Interviewer: The target is a TY-Chap central domain-containing protein from Cyanophyceae, possibly just one domain of it, and the binder is a 94-residue minibinder.

The target sequence is: MKFKTSAQQICYDKIEPWVADICKDQYIPPSNLPIFIVPVGSATAMIEVLPWGETESVISAWSYVVTGADITPELMRFLLEQNFDLQFGAFSLDKDGDIRFQASLVGSSCDKNELETSVNAVLKVADDYDDRIIETWGGKRASDRLA

The starting binder is: MKEEEKRELEKDMKEALKKLLFKKYKDLGPDIIEKLLKIIEDVAEFIEKNNKTPKDVADFIVEKLEKIDIEDQREKSKVFYDIFAIARYYKKKL

The two are predicted to dock like this:
């Protein structure tokens, strides 16, 4: 079952034509998961619609940036300092220490400009930062994850 | 592509996915891990076809994951992402 709630489905249906326009039809909507996959170059971003109670939803746009980096105090400070300077989205670490960039939006209030801004931020940051991080702290691009 | 090269590429993909599953998803429990290992085999067979699009691969993985009891959507999306990203990488090399 693709959607747990009506609000989730409403949000997904609302944003799908915007995702298509933003990504110039270069997106993949799997049949039974409430996501859009946006493969851009070597990167892969996700736009997922999460339930939030019965009447709301969250749009979560994210990409892995680097996996397997040496998570030193200097790297953690660097990521936090970039978060201070970045206008949209933020770096985070998952429980394995893999570096993600992500943005969240309230589904019911999201318009096309907000979605486009957040999706483009995720795609741009994932592409702009991977080599910088790898050069100093190691790891692999998300696309090179297990190569 | 020679048949031997194709089989070696498939083997590399399966090994990469198995390592990822045990490193990252061991907390899902041995029953779920066993089912995910079977999905790895099914995905490897599926992507060998030349006429499979990225959407075909995504839908195949989703169909297989629907049969597994991963309750949290965010966890299911992470598992999907990891399988799809690796499969997409190796499909491009075929």
């Amino acid at each position: 079952m693709k959607f747990k709630t009506s609000a989730q489905q409403i949000c997904y249906d609302k944003i799908e034509p915007w995702v298509a326009d933003i990504c110039k039809d270069q997106y993949i909507p799997p049949s039974n998961l409430p996501i859009f996959i946006v493969p851009v170059g070597s990167a892969t971003a996700m736009i997922e619609v999460l339930p939030w109670g019965e009447t709301e939803s969250v749009i979560s746009a994210w990409s892995y940036v680097v996996t397997g980096a040496d998570i030193t105090p200097e790297l953690m400070r660097f990521l936090l300092e970039q978060n201070f300077d970045l206008q949209f989205g933020a770096f985070s670490l998952d429980k394995d220490g893999d570096i993600r960039f992500q943005a969240s939006l309230v589904g019911s209030s999201c318009d096309k400009n907000e979605l486009e801004t957040s999706v483009n931020a995720v795609l741009k940051v994932a592409d702009d930062y991977d080599d910088r991080i790898i050069e100093t702290w190691g790891g692999k691009r998300a696309s090179d994850r297990l190569a | 592509m020679k048949e031997e090269e194709k089989r070696e590429l498939e083997k590399d993909m399966k090994e990469a996915l198995k390592k990822l599953l045990f490193k990252k998803y061991k907390d899902l429990g041995p029953d779920i891990i066993e089912k995910l290992l079977k999905i790895i085999e099914d995905v490897a067979e599926f992507i060998e076809k030349n006429n499979k699009t990225p959407k075909d691969v995504a839908d195949f993985i989703v169909e297989k994951l629907e049969k597994i009891d991963i309750e949290d959507q965010r966890e299911k999306s992470k598992v999907f992402y990891d399988i799809f990203a690796i499969a997409r990488y190796y499909k491009k090399k075929l």

Where do they meet?

Designer: The target offers a sheet bearing Ile35, Ile37, Met46, Glu48 and Tyr64, bordered by a loop from Ile28 to Pro34 and a mostly acidic patch around Asp94. The binder lays helix 4 across the sheet and helix 3 along the loop. All structures and binding effects here are computed predictions, not experimental findings.

Interviewer: Does K23E+K92R favour binding or disfavour it?

Designer: Neither, the prediction suggests. Binder position 23 on helix 1 only grazes target Asp96 with either charge, and Arg92 on helix 4 just brushes target Gly41 and Ser42. Both seem peripheral, and the starting design remains the current lead.

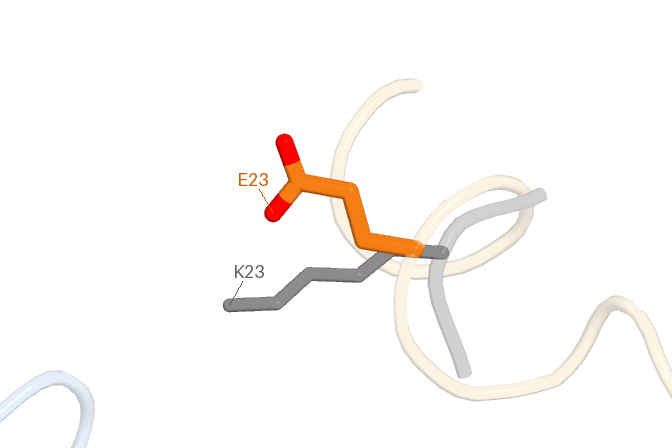
K23E is shown with the old side chain gray and the new one orange; target residues, blue in close-ups, are too distant to appear here. The close-ups each come from a single predicted structure, whose polar contacts are dashed; the text counts only contacts that most of the models share.

Interviewer: Does R88E+Y90F undermine what the current lead already does well?

Designer: No, it is predicted to keep pace. On helix 4, Glu88 gives up the arginine's contact with target Pro39, while Phe90 settles against target Leu146, which the tyrosine hardly reaches. Gains and losses may cancel, and neither substitution is kept.

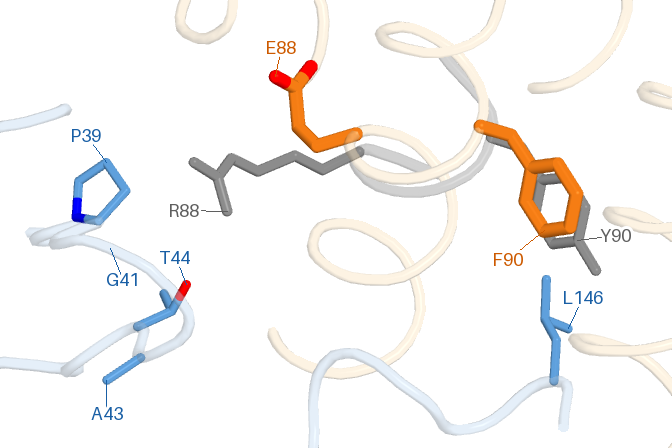
R88E+Y90F is shown with target Pro39, Thr44 and Leu146.

Interviewer: Would S77E make the binder better?

Designer: Probably not; it looks far worse in the prediction and is dropped. Ser77 on helix 4 hydrogen-bonds to target Glu48. The variant has no reliable bound arrangement to inspect, but a longer, negative side chain plausibly crowds and repels that glutamate.

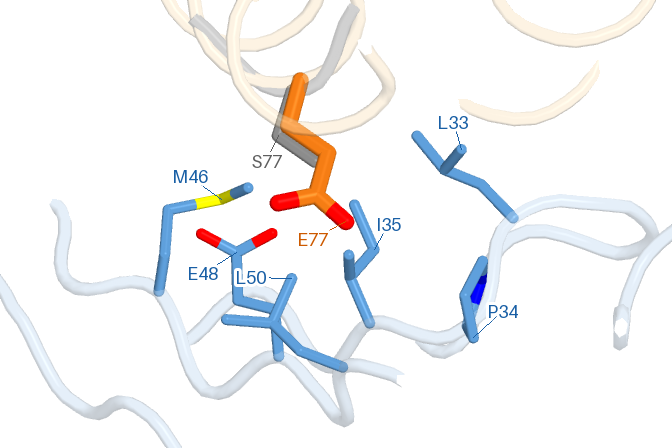
S77E is laid onto the earlier design's pose, with target Ile35, Met46, Glu48 and Leu50.

Interviewer: Does D59N improve binding, or is it a liability?

Designer: Neither; it is modelled as neutral. Asp59 on helix 3 hydrogen-bonds to the backbone and side chain of target Ser31, whereas asparagine only skims the loop. Those bonds may be dispensable, or offset by gains such as a salt bridge from binder Lys24 to target Asp98. The aspartate stays.

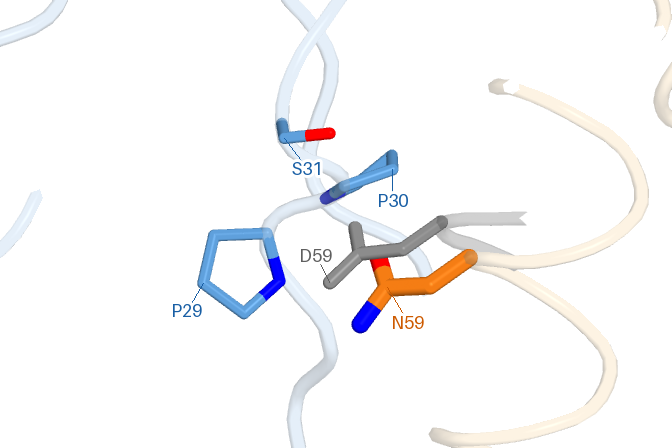
D59N is shown with target Pro29, Pro30 and Ser31.

Interviewer: Is K55Q+E66V favourable or unfavourable for binding?

Designer: Favourable, by prediction, and this variant becomes the current lead. On helix 3, Lys55 rests against target Ile28 and Pro29; glutamine keeps the first contact and hydrogen-bonds to the proline's backbone. Val66 surrenders the glutamate's hydrogen bond to target Asn32 and hardly meets it. A neutral amide may suit the exposed backbone, but neither substitution can be credited alone.

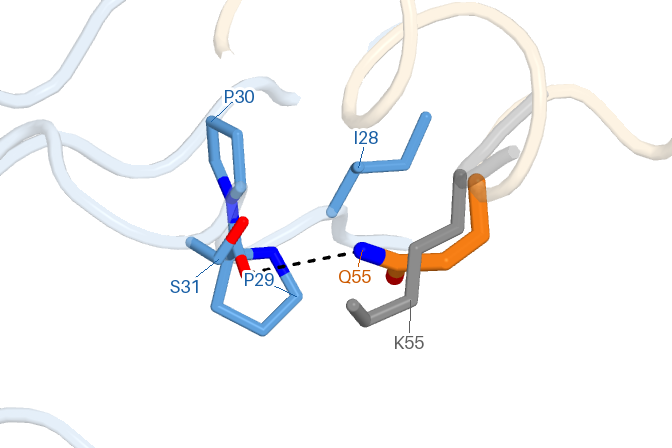
K55Q is shown with target Ile28, Pro29, Pro30 and Ser31.

Interviewer: Does E71D+Y89W undercut the current lead?

Designer: No, its computed binding holds level. Binder loop position 71 bonds to target Lys4 through its backbone, which aspartate does too. On helix 4, Tyr89 leans on target Leu146, while tryptophan only grazes target Ala147, so that packing seems expendable. The pair is left behind.

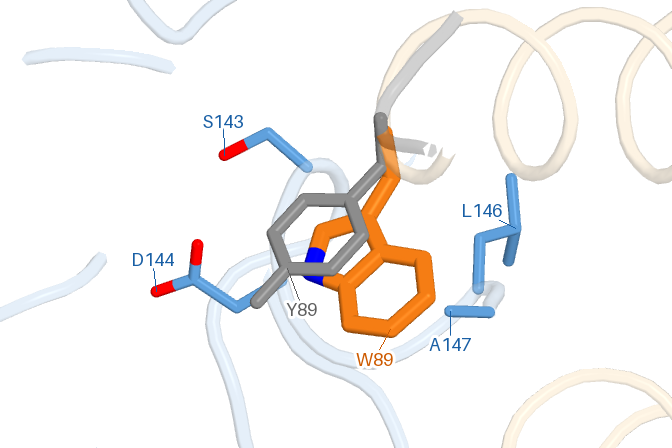
Y89W is shown with target Ser143, Asp144, Leu146 and Ala147.

Interviewer: Would E75D+F84V give a better binder?

Designer: Probably not; it is predicted to be far worse and is discarded. Both positions lie on helix 4, where neither acid at 75 holds a steady contact. Phe84 spans target Ile28 and Ile37, but valine reaches only Ile37. Binder Lys24 also loses its links to target Tyr64 and Asp94. Reduced hydrophobic coverage is a likely cause, though F84V isn't isolated.

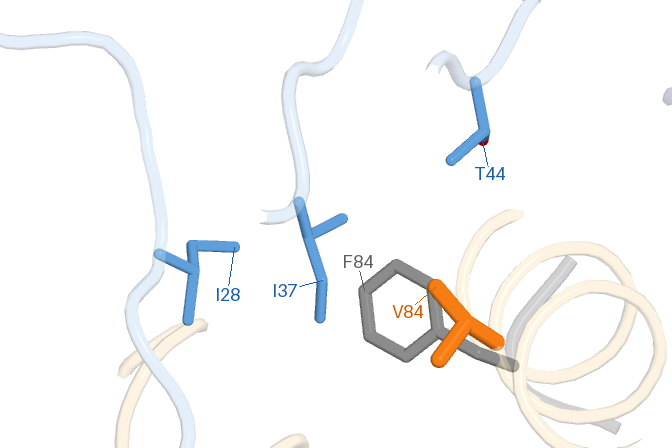
F84V is shown with target Ile28, Ile37 and Thr44.

Interviewer: Is V62S an improvement or a liability?

Designer: It improves predicted binding and joins the current lead. Val62 on helix 3 sits against target Pro30, Asn32 and Leu33. Serine keeps the latter two contacts and adds a hydrogen bond to the Asn32 backbone, while binder Ala58 now meets Pro30. A small hydroxyl seems to satisfy loop backbone in a way valine cannot.

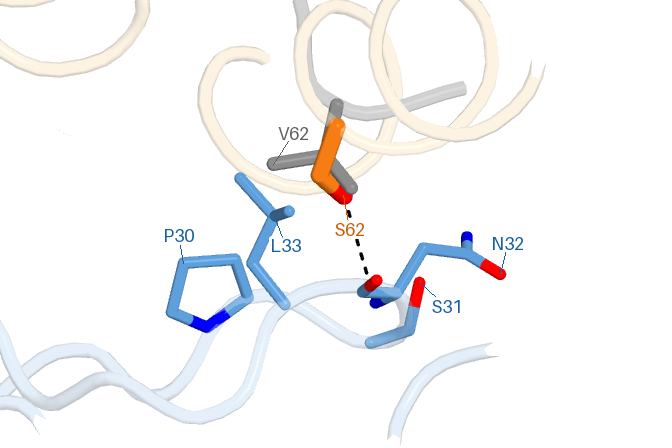
V62S is shown with target Pro30, Ser31, Asn32 and Leu33.

Interviewer: Does D59L work for binding or against it?

Designer: Against it, according to the model, so Asp59 stays. Leucine trades the hydrogen bonds to target Ser31 for contact with target Pro30. Asparagine also loses those bonds without penalty, so the likelier cost is to the neighbours: binder Gln55 and Ser62 both lose hydrogen bonds to the target loop's backbone.

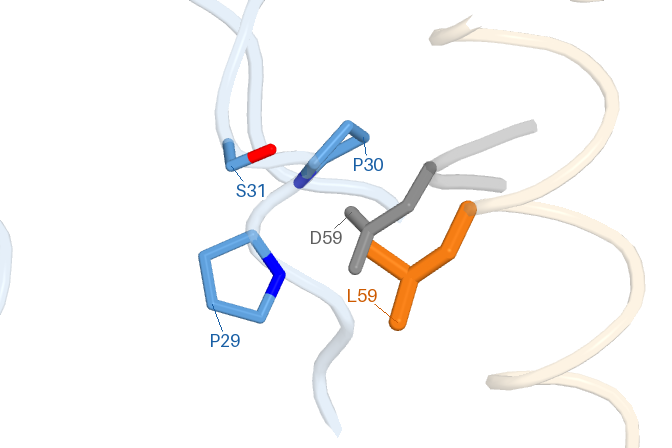
D59L is shown with target Pro29, Pro30 and Ser31.

Interviewer: Does E63D+S77T undermine the current lead's strengths?

Designer: No, it is predicted to build on them, and both are carried forward. On helix 3, Glu63 scarcely reaches target Asn32, whereas the shorter aspartate hydrogen-bonds to it and to target Ser31. Binder Ser62 gains bonds to Ser31 too. Thr77 keeps the hydrogen bond to target Glu48 and adds packing against it, plausibly through its extra methyl group. Either substitution, or both, could be responsible.

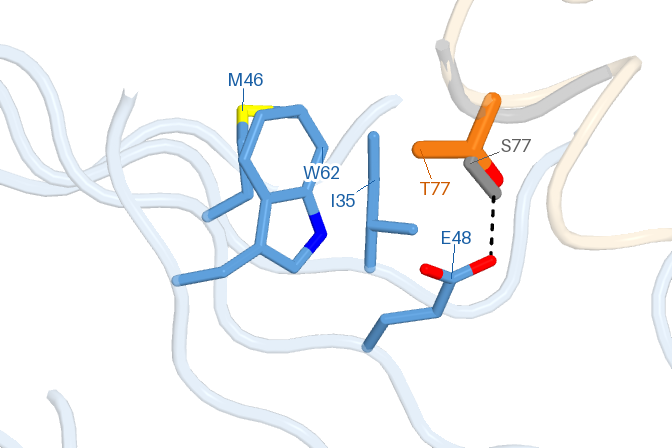
S77T is shown with target Ile35, Met46, Glu48 and Trp62.

Interviewer: Would the binder be better with Y90F+L94M?

Designer: Probably not; modelled binding looks unchanged. Position 90 late in helix 4 and position 94 at the binder's end have no lasting target contact before or after, which may explain the indifference. Neither substitution is adopted.

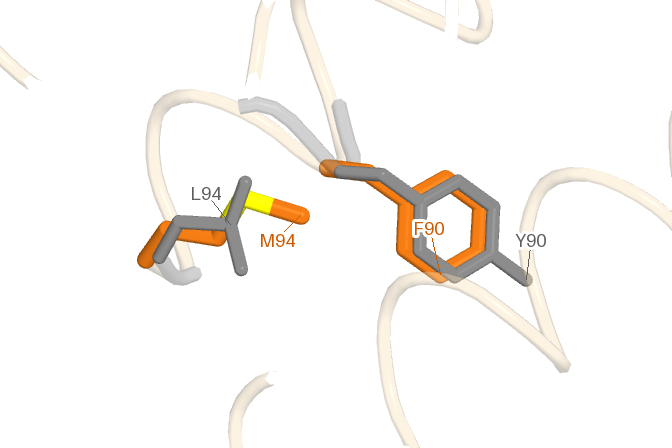
Y90F+L94M is shown, with no target residue near enough to draw.

Interviewer: Does R74I+K78R help binding or hinder it?

Designer: Neither; the prediction is neutral, and the current lead stands. On helix 4, isoleucine at 74 rests on target Leu50 as the arginine does. Arg78 preserves the lysine's salt bridges to target Asp94 and Asp96. It also touches target Lys95, though their like charges may offset any benefit.

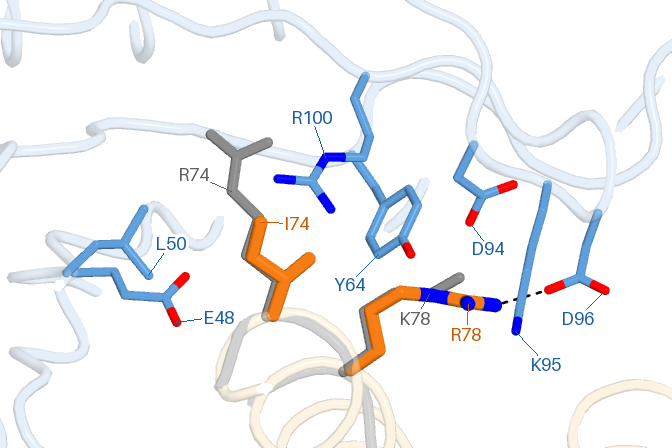
R74I+K78R is shown with target Leu50, Asp94, Lys95 and Asp96.

Interviewer: Does Q55P+A58M favour binding or disfavour it?

Designer: It strongly disfavours predicted binding and is set aside. On helix 3, Pro55 still meets target Ile28 but cannot donate the glutamine's hydrogen bond to target Pro29. Met58 reaches target Ile28 and Ile37 in place of the alanine's Pro30 contact, and binder Ser62 loses its bonds to target Ser31. Added bulk or proline's rigid backbone may shift the helix against the loop.

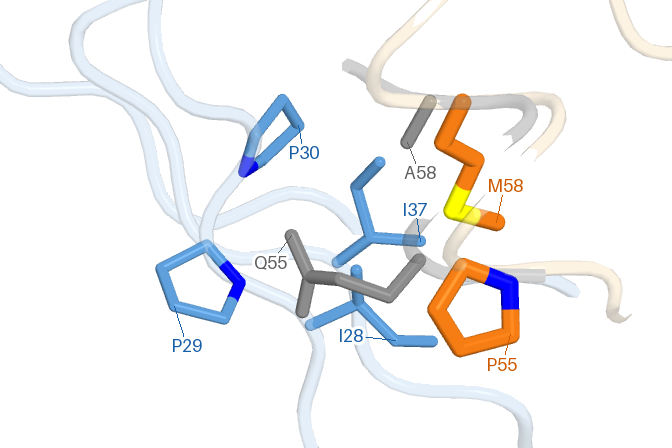
Q55P+A58M is shown with target Ile28, Pro29, Pro30 and Ile37.

Interviewer: Does D59A+Q73A erode what the current lead does well?

Designer: Yes, severely in the prediction, so neither is kept. Gln73 on helix 4 hydrogen-bonds to target Gln8, Glu48 and the Val49 backbone, and nestles against target Pro34 and Leu50. Alanine retains only a glancing contact with Glu48, while binder Ala59 lets go of target Ser31. Losing the glutamine's network probably matters, but its share can't be separated.

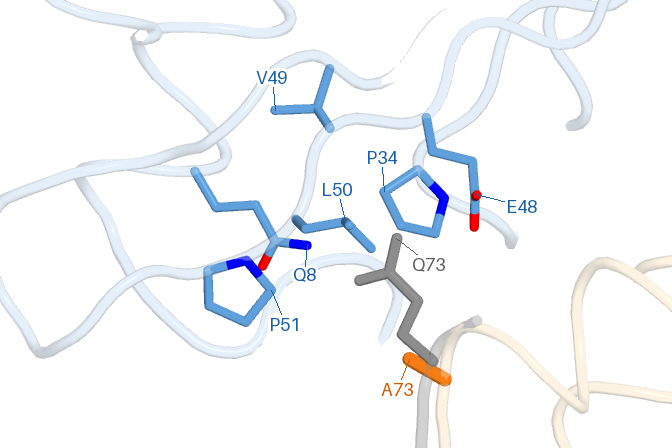
Q73A is shown with target Gln8, Pro34, Glu48, Val49 and Leu50.

Interviewer: Would R74W+Y81F make a better binder?

Designer: Probably not; its computed binding is worse, and it is dropped. On helix 4, Trp74 keeps contact with target Leu50 and adds target Trp62 and Arg100. Phe81 retains the tyrosine's contacts with target Thr44, Met46 and Tyr64 but loses Trp62. The bulky tryptophan or missing hydroxyl could be costly; the contacts don't settle it.

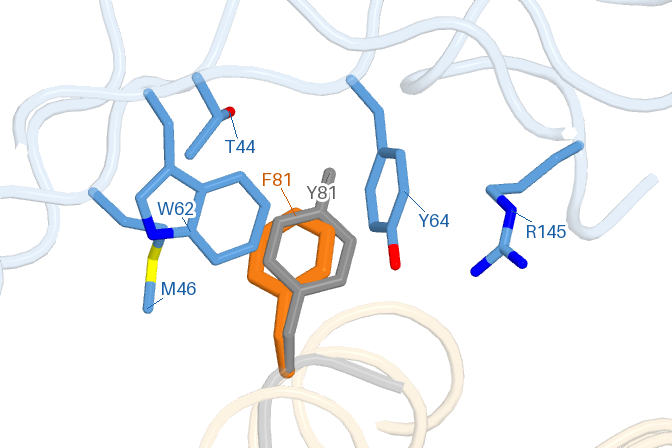
Y81F is shown with target Thr44, Met46, Trp62 and Tyr64.

Interviewer: Does N50G improve binding, or is it a liability?

Designer: Neither; it is expected to be neutral and isn't adopted. This binder loop position makes no persistent contact with the target as either asparagine or glycine.

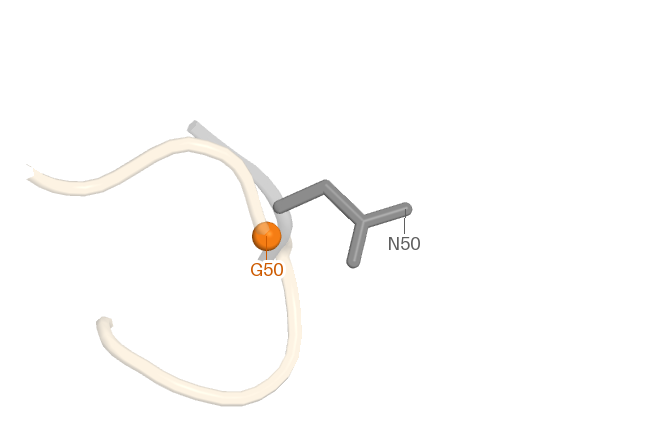
N50G is shown, with no target residue near enough to draw.

Interviewer: Which design comes out best overall?

Designer: The one carrying K55Q+V62S+E63D+E66V+S77T. It is predicted to be far better than the start, with a confidently modelled interface.

Its sequence is: MKEEEKRELEKDMKEALKKLLFKKYKDLGPDIIEKLLKIIEDVAEFIEKNNKTPQDVADFISDKLVKIDIEDQREKTKVFYDIFAIARYYKKKL

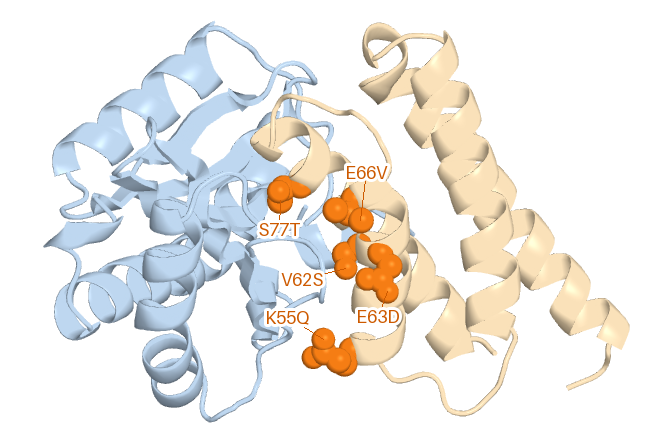
The final complex has the target in pale blue and the binder in pale orange, with side chains that differ from the start as orange spheres.

Interviewer: What does this target want from a binder?

Designer: Along the target's Pro29 to Asn32 stretch, the predictions favour hydrogen-bonding partners on helix 3: Gln55, a small Ser62 and Asp63, with aspartate or asparagine at 59. Only Ser62's benefit is shown in isolation, and Val66's contribution is unresolved.

On helix 4, they favour Gln73's branching hydrogen bonds and a small hydroxyl side chain at 77 facing target Glu48. The binder's aromatic Phe80, Tyr81 and Phe84 cover the hydrophobic sheet, though Phe80 is never varied. A positive side chain at 78 matches target Asp94 and Asp96, while binder Asp82, also unvaried, pairs with target Arg145.

They argue against glutamate at binder position 77 and leucine at 59. From paired substitutions, they also caution against shrinking 73 or 84, combining proline at 55 with bulk at 58, and combining tryptophan at 74 with phenylalanine at 81.